# Shaping a nanobody against a rhodanese-related sulfurtransferase

The starting design is a 122-residue nanobody with no reliably predicted position on its target, a rhodanese-related sulfurtransferase from Aerococcaceae. Every complex here is modelled, and every binding outcome is computed rather than measured.

Target: MEATISIQELYQKTQEGPLNIIDVRSKEEYGEGHIPGSKNLPLNELPKKYTTLSPHEDYYLVCHSSGRSKRAYQFLSKMNYNVTYATTGVPSWPGSLATD

Starting nanobody: QVQLQESGGGLVQAGGSLRLSCAASGNISDIIFMGWYRQAPGKEREFVASIIFFVFTLYADSVKGRFTISRDNAKNTVYLQMNSLKPEDTAVYYCAVETYNESSYGDEPDYWGQGTQVTVSS

Co-folded model of the target and the binder:
Amino acid sequence: MEATISIQELYQKTQEGPLNIIDVRSKEEYGEGHIPGSKNLPLNELPKKYTTLSPHEDYYLVCHSSGRSKRAYQFLSKMNYNVTYATTGVPSWPGSLATD
Amino acid sequence: QVQLQESGGGLVQAGGSLRLSCAASGNISDIIFMGWYRQAPGKEREFVASIIFFVFTLYADSVKGRFTISRDNAKNTVYLQMNSLKPEDTAVYYCAVETYNESSYGDEPDYWGQGTQVTVSS
Repeated sequence: MEATISIQELYQKTQEGPLNIIDVRSKEEYGEGHIPGSKNLPLNELPKKYTTLSPHEDYYLVCHSSGRSKRAYQFLSKMNYNVTYATTGVPSWPGSLATD
Repeated sequence: QVQLQESGGGLVQAGGSLRLSCAASGNISDIIFMGWYRQAPGKEREFVASIIFFVFTLYADSVKGRFTISRDNAKNTVYLQMNSLKPEDTAVYYCAVETYNESSYGDEPDYWGQGTQVTVSS
């Protein structure tokens, strides 16, 4: 069974404390608006850069919808990372988006 | 802008083997997923097997141990070797591709082949 989370539940969790949110959209999409505090790791860079993530941390994966984050989830899970992916995407985020 | 050409379908007796091929052409540099889905009459299309990032293979539970996906490193071609075929493997098999630079807002691959019929008789 895949580890998934709704965007609304993810939002509520961010109100309770800091989370490791990875946005796997393009750099351009991320720059246009992203979940505050999230870090950008575009999906096409993941095979080269996944070792920058710690396998001892929990990560939440987001994209525009769920497709790219599901692909990232499949990769990182097989590499024994602790990952969950959002079933909807950044456009469904209930809060304000950042551009920083 | 990716074109897919499938081949290798046909009729085979239960226990037999078939090998499907899917060649990709066009703007292939951004491919992140290349694989196979199948659809039996009256059923939803289901995932079969894929290569993700040209390195990482995935299989549906129903085909593990019987089907093997592979690729030709010199070509943008993936193969699906189907062994120990069962009548329940009967379906139209579709090659599918997902690219990084396409805005996919759904859970569907970006490009699909025309499909090739696989029929397994008892």

Numbering is sequential along each chain, with no antibody scheme applied. Changes are always to the nanobody, whose binding loops are CDR1, CDR2 and CDR3. Each mutant is built from and compared with the reference, the best design so far.

## The three binding loops

Mutant 1. What comes of isoleucine in place of Leu58 in CDR2 and proline in place of Tyr105 in CDR3, neither of which has an assignable contact?

Prediction: Computed binding stays about level. The nanobody's placement remains uncertain, and the starting design stays the reference.

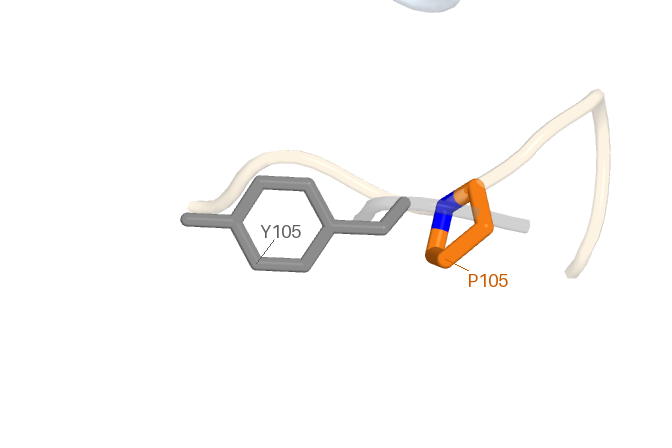
Proline in place of Tyr105, with the old side chain gray and the new orange; target residues, blue in close-ups, are too distant to appear. The close-ups each come from a single predicted structure, whose polar contacts are dashed; the description keeps to bonds found in a majority of the models.

Mutant 2. What about arginine in place of Tyr105?

Prediction: The effect on computed binding is negligible. Adding a positive charge yields no dependable pose, and the change is dropped.

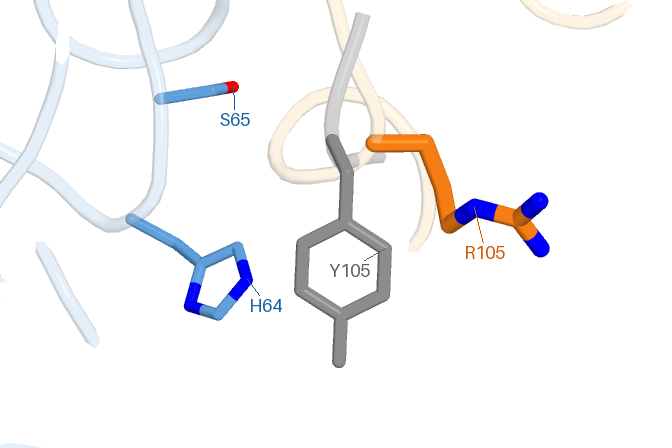
Arginine in place of Tyr105, with target His64 and Ser65.

Mutant 3. How does phenylalanine in place of Tyr105 fare?

Prediction: Removing the hydroxyl is expected neither to help nor to hurt. The pose stays unresolved, and tyrosine remains.

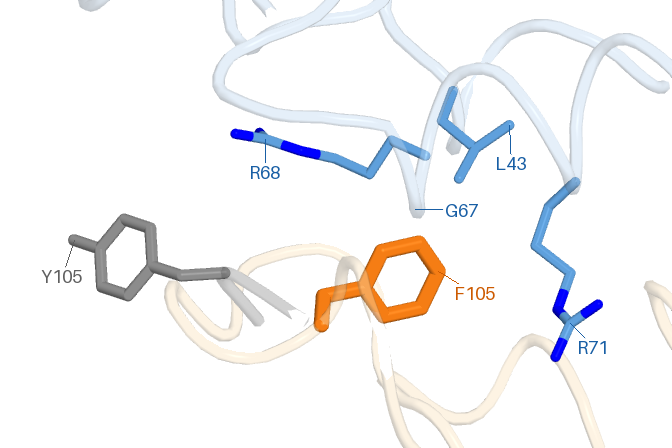
Phenylalanine in place of Tyr105, with target Leu43, Gly67, Arg68 and Arg71.

Mutant 4. What follows from leucine in place of both Phe33 in CDR1 and Phe53 in CDR2, plus arginine in place of Tyr105?

Prediction: Computed binding hardly moves. There are still no trustworthy contacts to interpret, and nothing is kept.

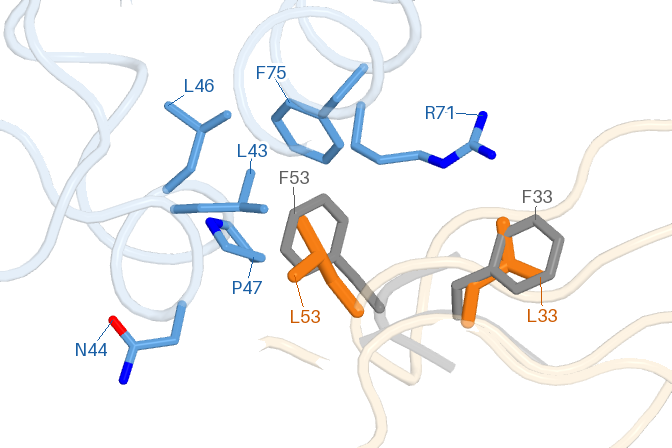
Leucine in place of Phe33 and Phe53, with target residues including Leu43, Pro47, Arg71 and Phe75.

Mutant 5. What does leucine in place of Phe33 do alone?

Prediction: The predicted effect is neutral, with placement still uncertain. The reference is unchanged.

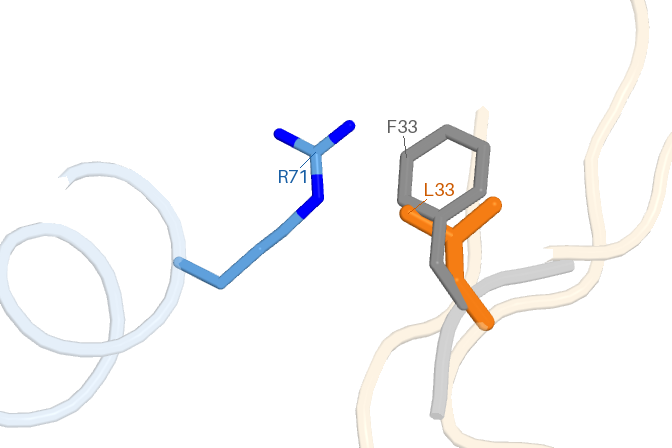
Leucine in place of Phe33, with target Arg71.

Mutant 6. What about leucine in place of both Ile32 and Phe33 in CDR1, with isoleucine in place of Val55 in CDR2?

Prediction: Computed binding goes up, and a definite pose emerges. Leu32 rests against target Leu43 and Arg71, Leu33 grazes that arginine, and Ile55 has no consistent partner. Leucine's shape at position 32 may suit the target's leucine and the hydrocarbon stem of its arginine. Leu33 was not enough alone, but no single change can be credited. All three enter the reference.

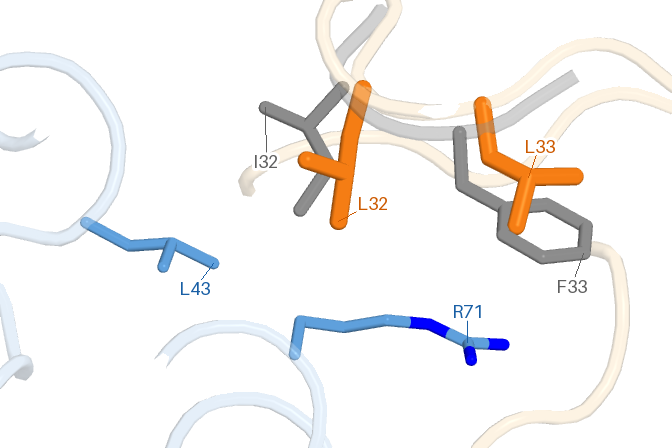
Leucine in place of Ile32 and Phe33, with target Leu43 and Arg71.

## Along the target's helices

Mutant 7. Asn101 in CDR3 makes no lasting target contact. What happens with tyrosine in its place?

Prediction: Computed binding is essentially unchanged. Tyr101 forms a hydrogen bond with target Asn44, which perhaps only replaces bonds to water. Asparagine stays.

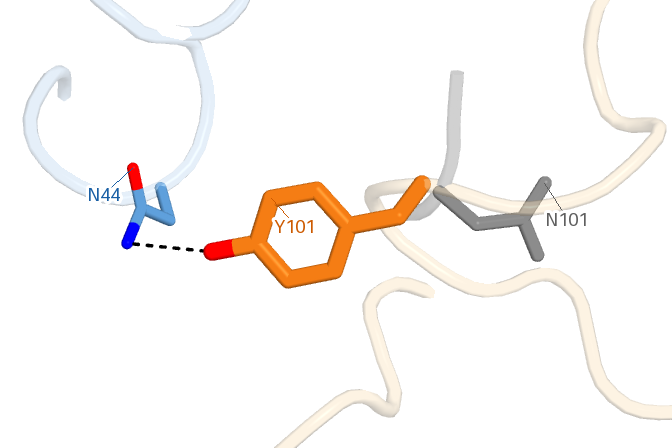
Tyrosine in place of Asn101, with target Asn44.

Mutant 8. Phe56 in CDR2 lies against target Phe75, Lys78 and Met79. What does valine in its place do?

Prediction: Computed binding goes up sharply. Val56 keeps target Phe75 and Lys78 but gives up Met79. Its neighbours gain contacts: Ile52 with target Gln74, Phe53 with target Leu46, and Ile55 with target Phe75. The smaller side chain probably lets the whole loop settle closer, so one residue touching less can mean a better overall fit. Val56 is carried forward.

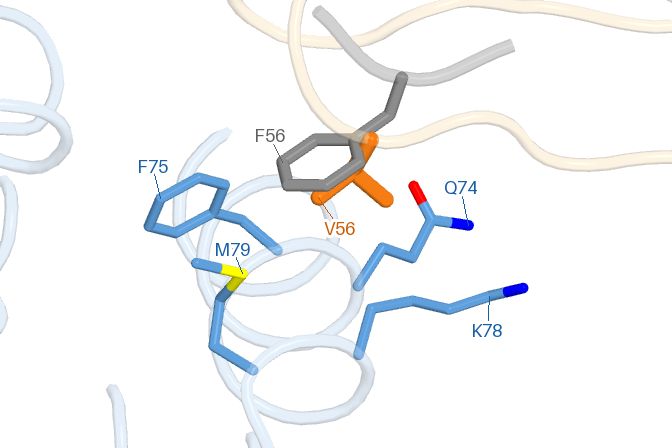
Valine in place of Phe56, with target Gln74, Phe75, Lys78 and Met79.

Mutant 9. In CDR3, Tyr105 brushes target Ser66, and Asp107 forms a salt bridge with target Lys70. What about arginine in place of Tyr105 and glycine in place of Asp107?

Prediction: Little difference in binding is expected. Arg105 leans on target His64 and makes a backbone-to-backbone hydrogen bond with target Arg68, whose positive charge lies near its own. Gly107 loses the salt bridge but bonds through its backbone to target Arg71. Gains and costs may cancel, and neither change is kept.

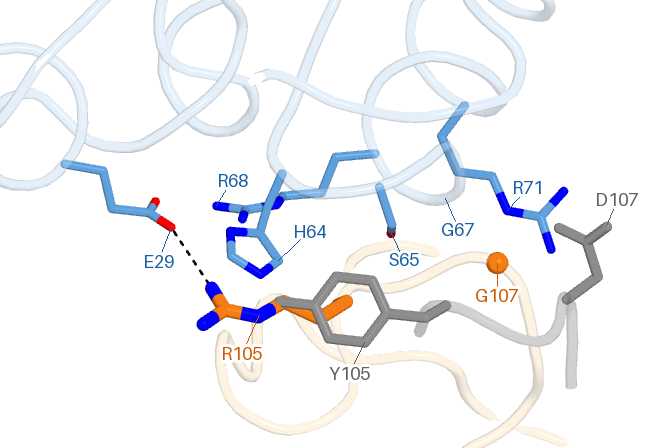
Arginine in place of Tyr105 and glycine in place of Asp107, with target residues including His64, Arg68 and Arg71.

## Around target Arg71

Mutant 10. Glu98 in CDR3 forms a salt bridge with target Arg71. How does aspartate in its place fare?

Prediction: The change is expected to hurt. The bridge survives, and Tyr105 even gains a backbone hydrogen bond to target Ser65, so the contacts alone do not explain the loss. The shorter acid may reach the arginine with poorer geometry. Glu98 stays.

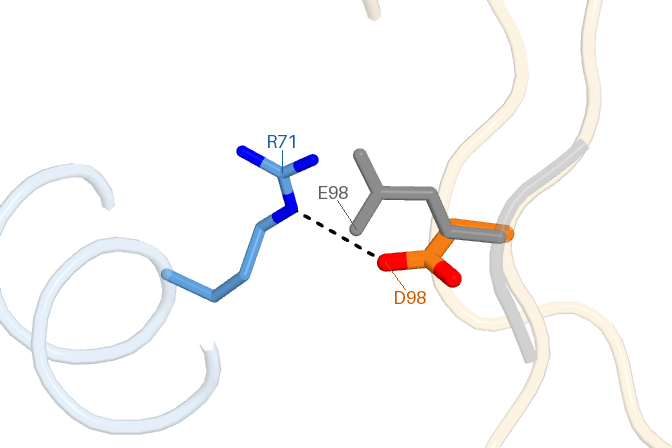
Aspartate in place of Glu98, with target Arg71.

Mutant 11. Ile52 in CDR2 touches target Gln74. What comes of leucine in its place?

Prediction: The predicted effect is positive. Leu52 fits against target Arg71 and Phe75 as well as Gln74. The two side chains are the same size, so moving the branch farther from the backbone likely improves the fit to this helix. Leu52 joins the reference.

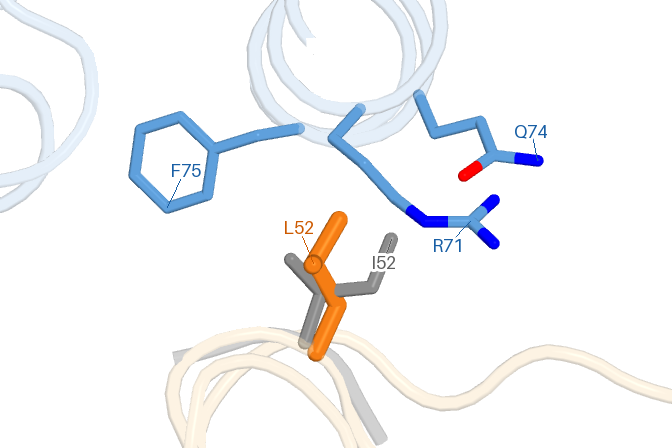
Leucine in place of Ile52, with target Arg71, Gln74 and Phe75.

Mutant 12. Tyr105 has no stable target contact in this reference. What does arginine in its place do here?

Prediction: Computed binding holds steady. Arg105 only skims target Gly67, consistent with a position that contributes little, and is not retained.

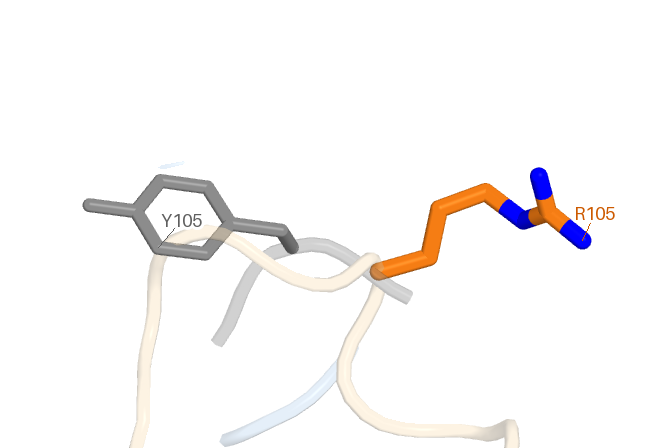
Arginine in place of Tyr105, with no target residue near enough to show.

Mutant 13. Leu33 in CDR1 now presses on target Arg71, while Asp107 in CDR3 forms salt bridges with target Lys70 and Arg71. What about methionine in place of Leu33 and asparagine in place of Asp107?

Prediction: Together they are expected to help. Met33 stays against target Arg71. Asn107 gives up the salt bridges but nestles against target Gly67 and Arg71, hydrogen bonding to the glycine's backbone and, through its own backbone, to the arginine. A neutral amide may be easier to bury than an acid, and flexible methionine may fit better, but their contributions cannot be separated. Both are carried forward.

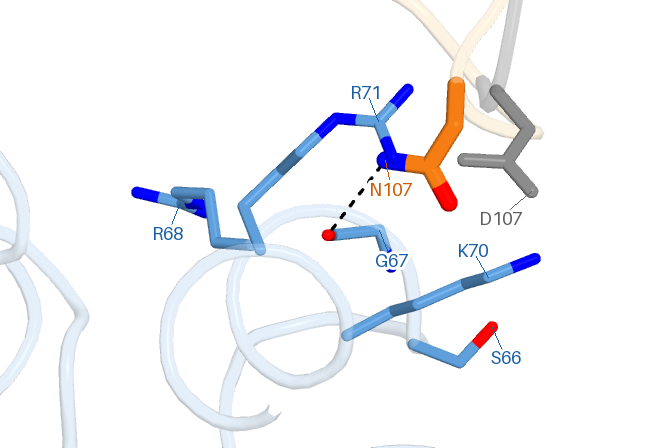
Asparagine in place of Asp107, with target residues including Gly67, Lys70 and Arg71.

## The CDR2 and CDR3 contact surfaces

Mutant 14. Val56 contacts target Phe75 and Lys78, Tyr100 in CDR3 contacts target Leu43 and Asn44, and Asn107 contacts target Gly67 and Arg71. What follows from arginine in place of Val56, lysine in place of Tyr100 and isoleucine in place of Asn107?

Prediction: Computed binding goes down steeply, and the nanobody can no longer be placed reliably. The new positive charges may be repelled by this lysine- and arginine-rich site, and isoleucine lacks asparagine's hydrogen-bonding amide. No single cause is isolated, and all three are discarded.

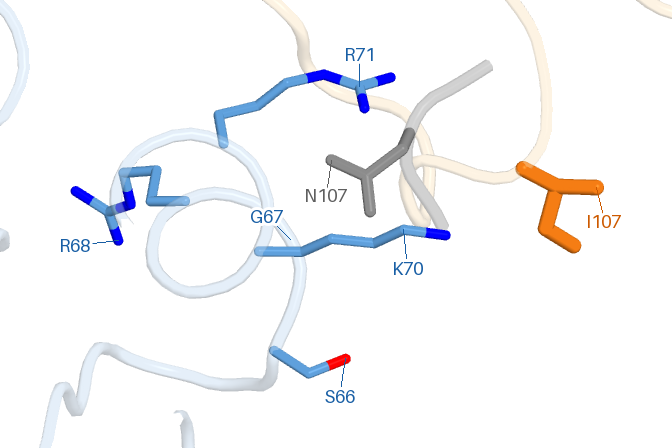
Isoleucine in place of Asn107, overlaid on the reference pose with target residues including Gly67 and Arg71.

Mutant 15. The backbone of Thr57 in CDR2 hydrogen bonds to target Lys78, Glu98 pairs with target Arg71, and Asn107 meets target Gly67 and Arg71. What about glutamine in place of Thr57, aspartate in place of Glu98 and threonine in place of Asn107?

Prediction: The predicted effect is negative. Gln57 only grazes target Lys78, Asp98 keeps its salt bridge, and Thr107 has no regular partner. Aspartate was unfavorable alone and probably contributes, as may the lost hydrogen bonds. The reference stands.

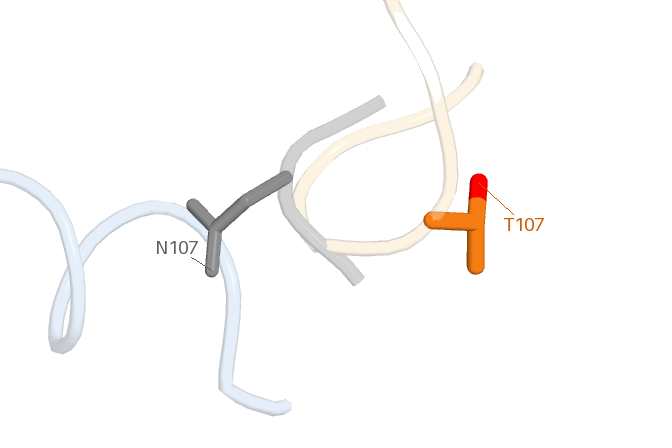
Threonine in place of Asn107, with no target residue near enough to show.

Mutant 16. Phe53 in CDR2 spans target Leu43, Leu46, Pro47 and Phe75. What does isoleucine in its place do?

Prediction: It is expected to hurt badly. Ile53 reaches only target Pro47 and Phe75. Ile55 also loses target Phe75, and Thr57 loses its bond to target Lys78. The broad ring seems to fill this hydrophobic patch and steady the loop as a smaller, branched side chain cannot. Phe53 stays.

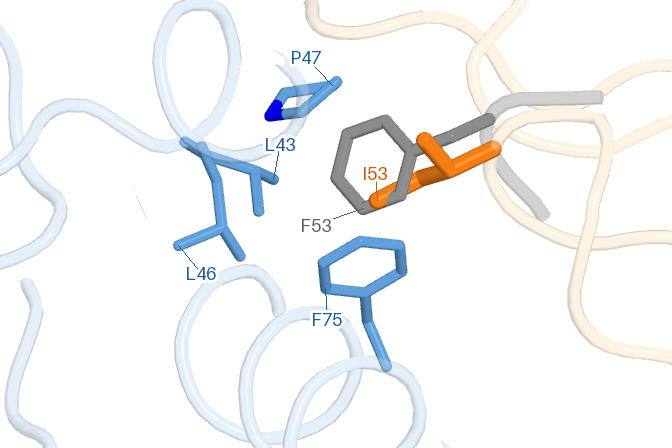
Isoleucine in place of Phe53, with target Leu43, Leu46, Pro47 and Phe75.

Mutant 17. Phe53 covers that same patch, Leu58 lightly touches target Gln74 and Lys78, and Asn107 meets target Gly67 and Arg71. What comes of leucine in place of Phe53, lysine in place of Leu58 and glycine in place of Asn107?

Prediction: The predicted effect is strongly negative. Leu53 retains only target Pro47 and Phe75, Lys58 makes no lasting contact, and Gly107 keeps just the backbone bond to target Arg71. Ile55 gains target Met79, but Leu52 loses target Gln74 and Phe75, and Thr57 loses its hydrogen bond. The resemblance to mutant 16 suggests the missing ring matters, though the other changes may too. None is kept.

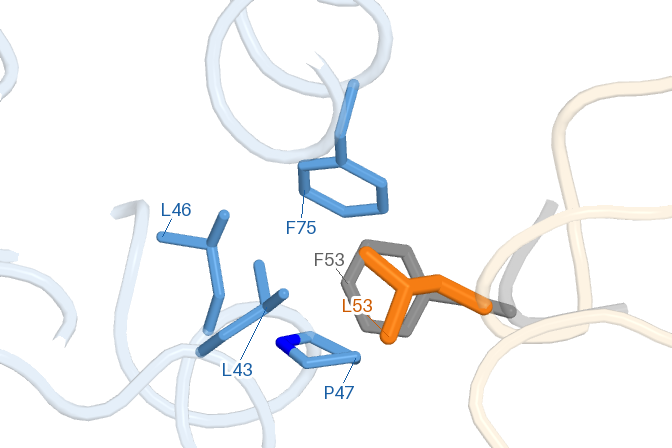
Leucine in place of Phe53, with target Leu43, Leu46, Pro47 and Phe75.

Mutant 18. Tyr100 lies against target Leu43 and Asn44. How does isoleucine in its place fare?

Prediction: Computed binding is about the same. Ile100 touches only target Asn44, and Phe53 loses target Leu46, suggesting that neither lost contact is essential. Tyr100 remains.

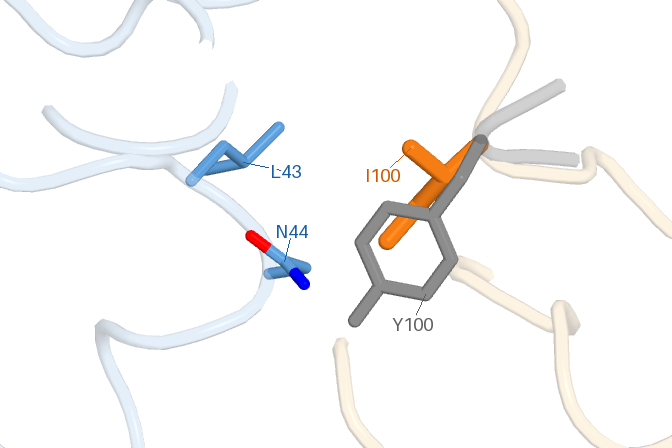
Isoleucine in place of Tyr100, with target Leu43 and Asn44.

## The whole interface

The best design is mutant 13, with a confidently modelled interface and far better predicted binding than the start. It carries the new residues Leu32, Met33, Leu52, Ile55, Val56 and Asn107.

Final nanobody: QVQLQESGGGLVQAGGSLRLSCAASGNISDILMMGWYRQAPGKEREFVASILFFIVTLYADSVKGRFTISRDNAKNTVYLQMNSLKPEDTAVYYCAVETYNESSYGNEPDYWGQGTQVTVSS

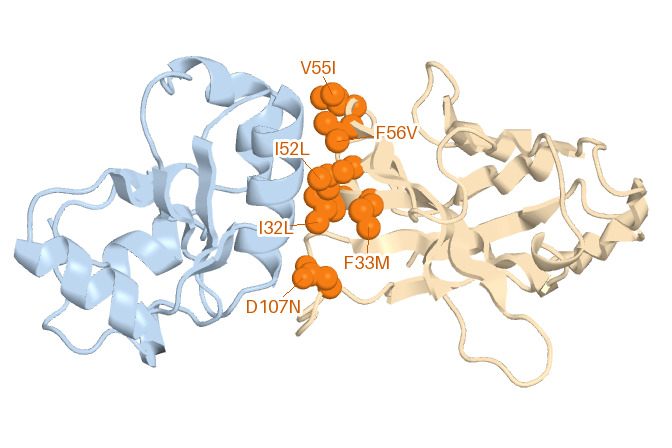
The final complex, with the target pale blue, the nanobody pale orange and side chains that differ from the start as orange spheres.

The predictions favor a hydrophobic CDR2 fitted around target Phe75: leucine at 52, a phenylalanine ring at 53 and compact valine at 56, accompanied by Ile55 and a backbone bond from Thr57 to target Lys78. They also favor surrounding target Arg71, with glutamate at 98 for the salt bridge, nonpolar side chains at 32 and 33, and a neutral amide at 107 that reaches target Gly67. Support for the choices at 32, 33, 55 and 107 comes only from combined changes.

Binder position 100 contacts the target but tolerates isoleucine, while the changes tried at 101 and 105 make little predicted difference. The predictions argue against a bulky ring at 56, a branched aliphatic side chain at 53, a shorter acid at 98 and, more tentatively, positive charges at 56 and 100 facing this already basic site.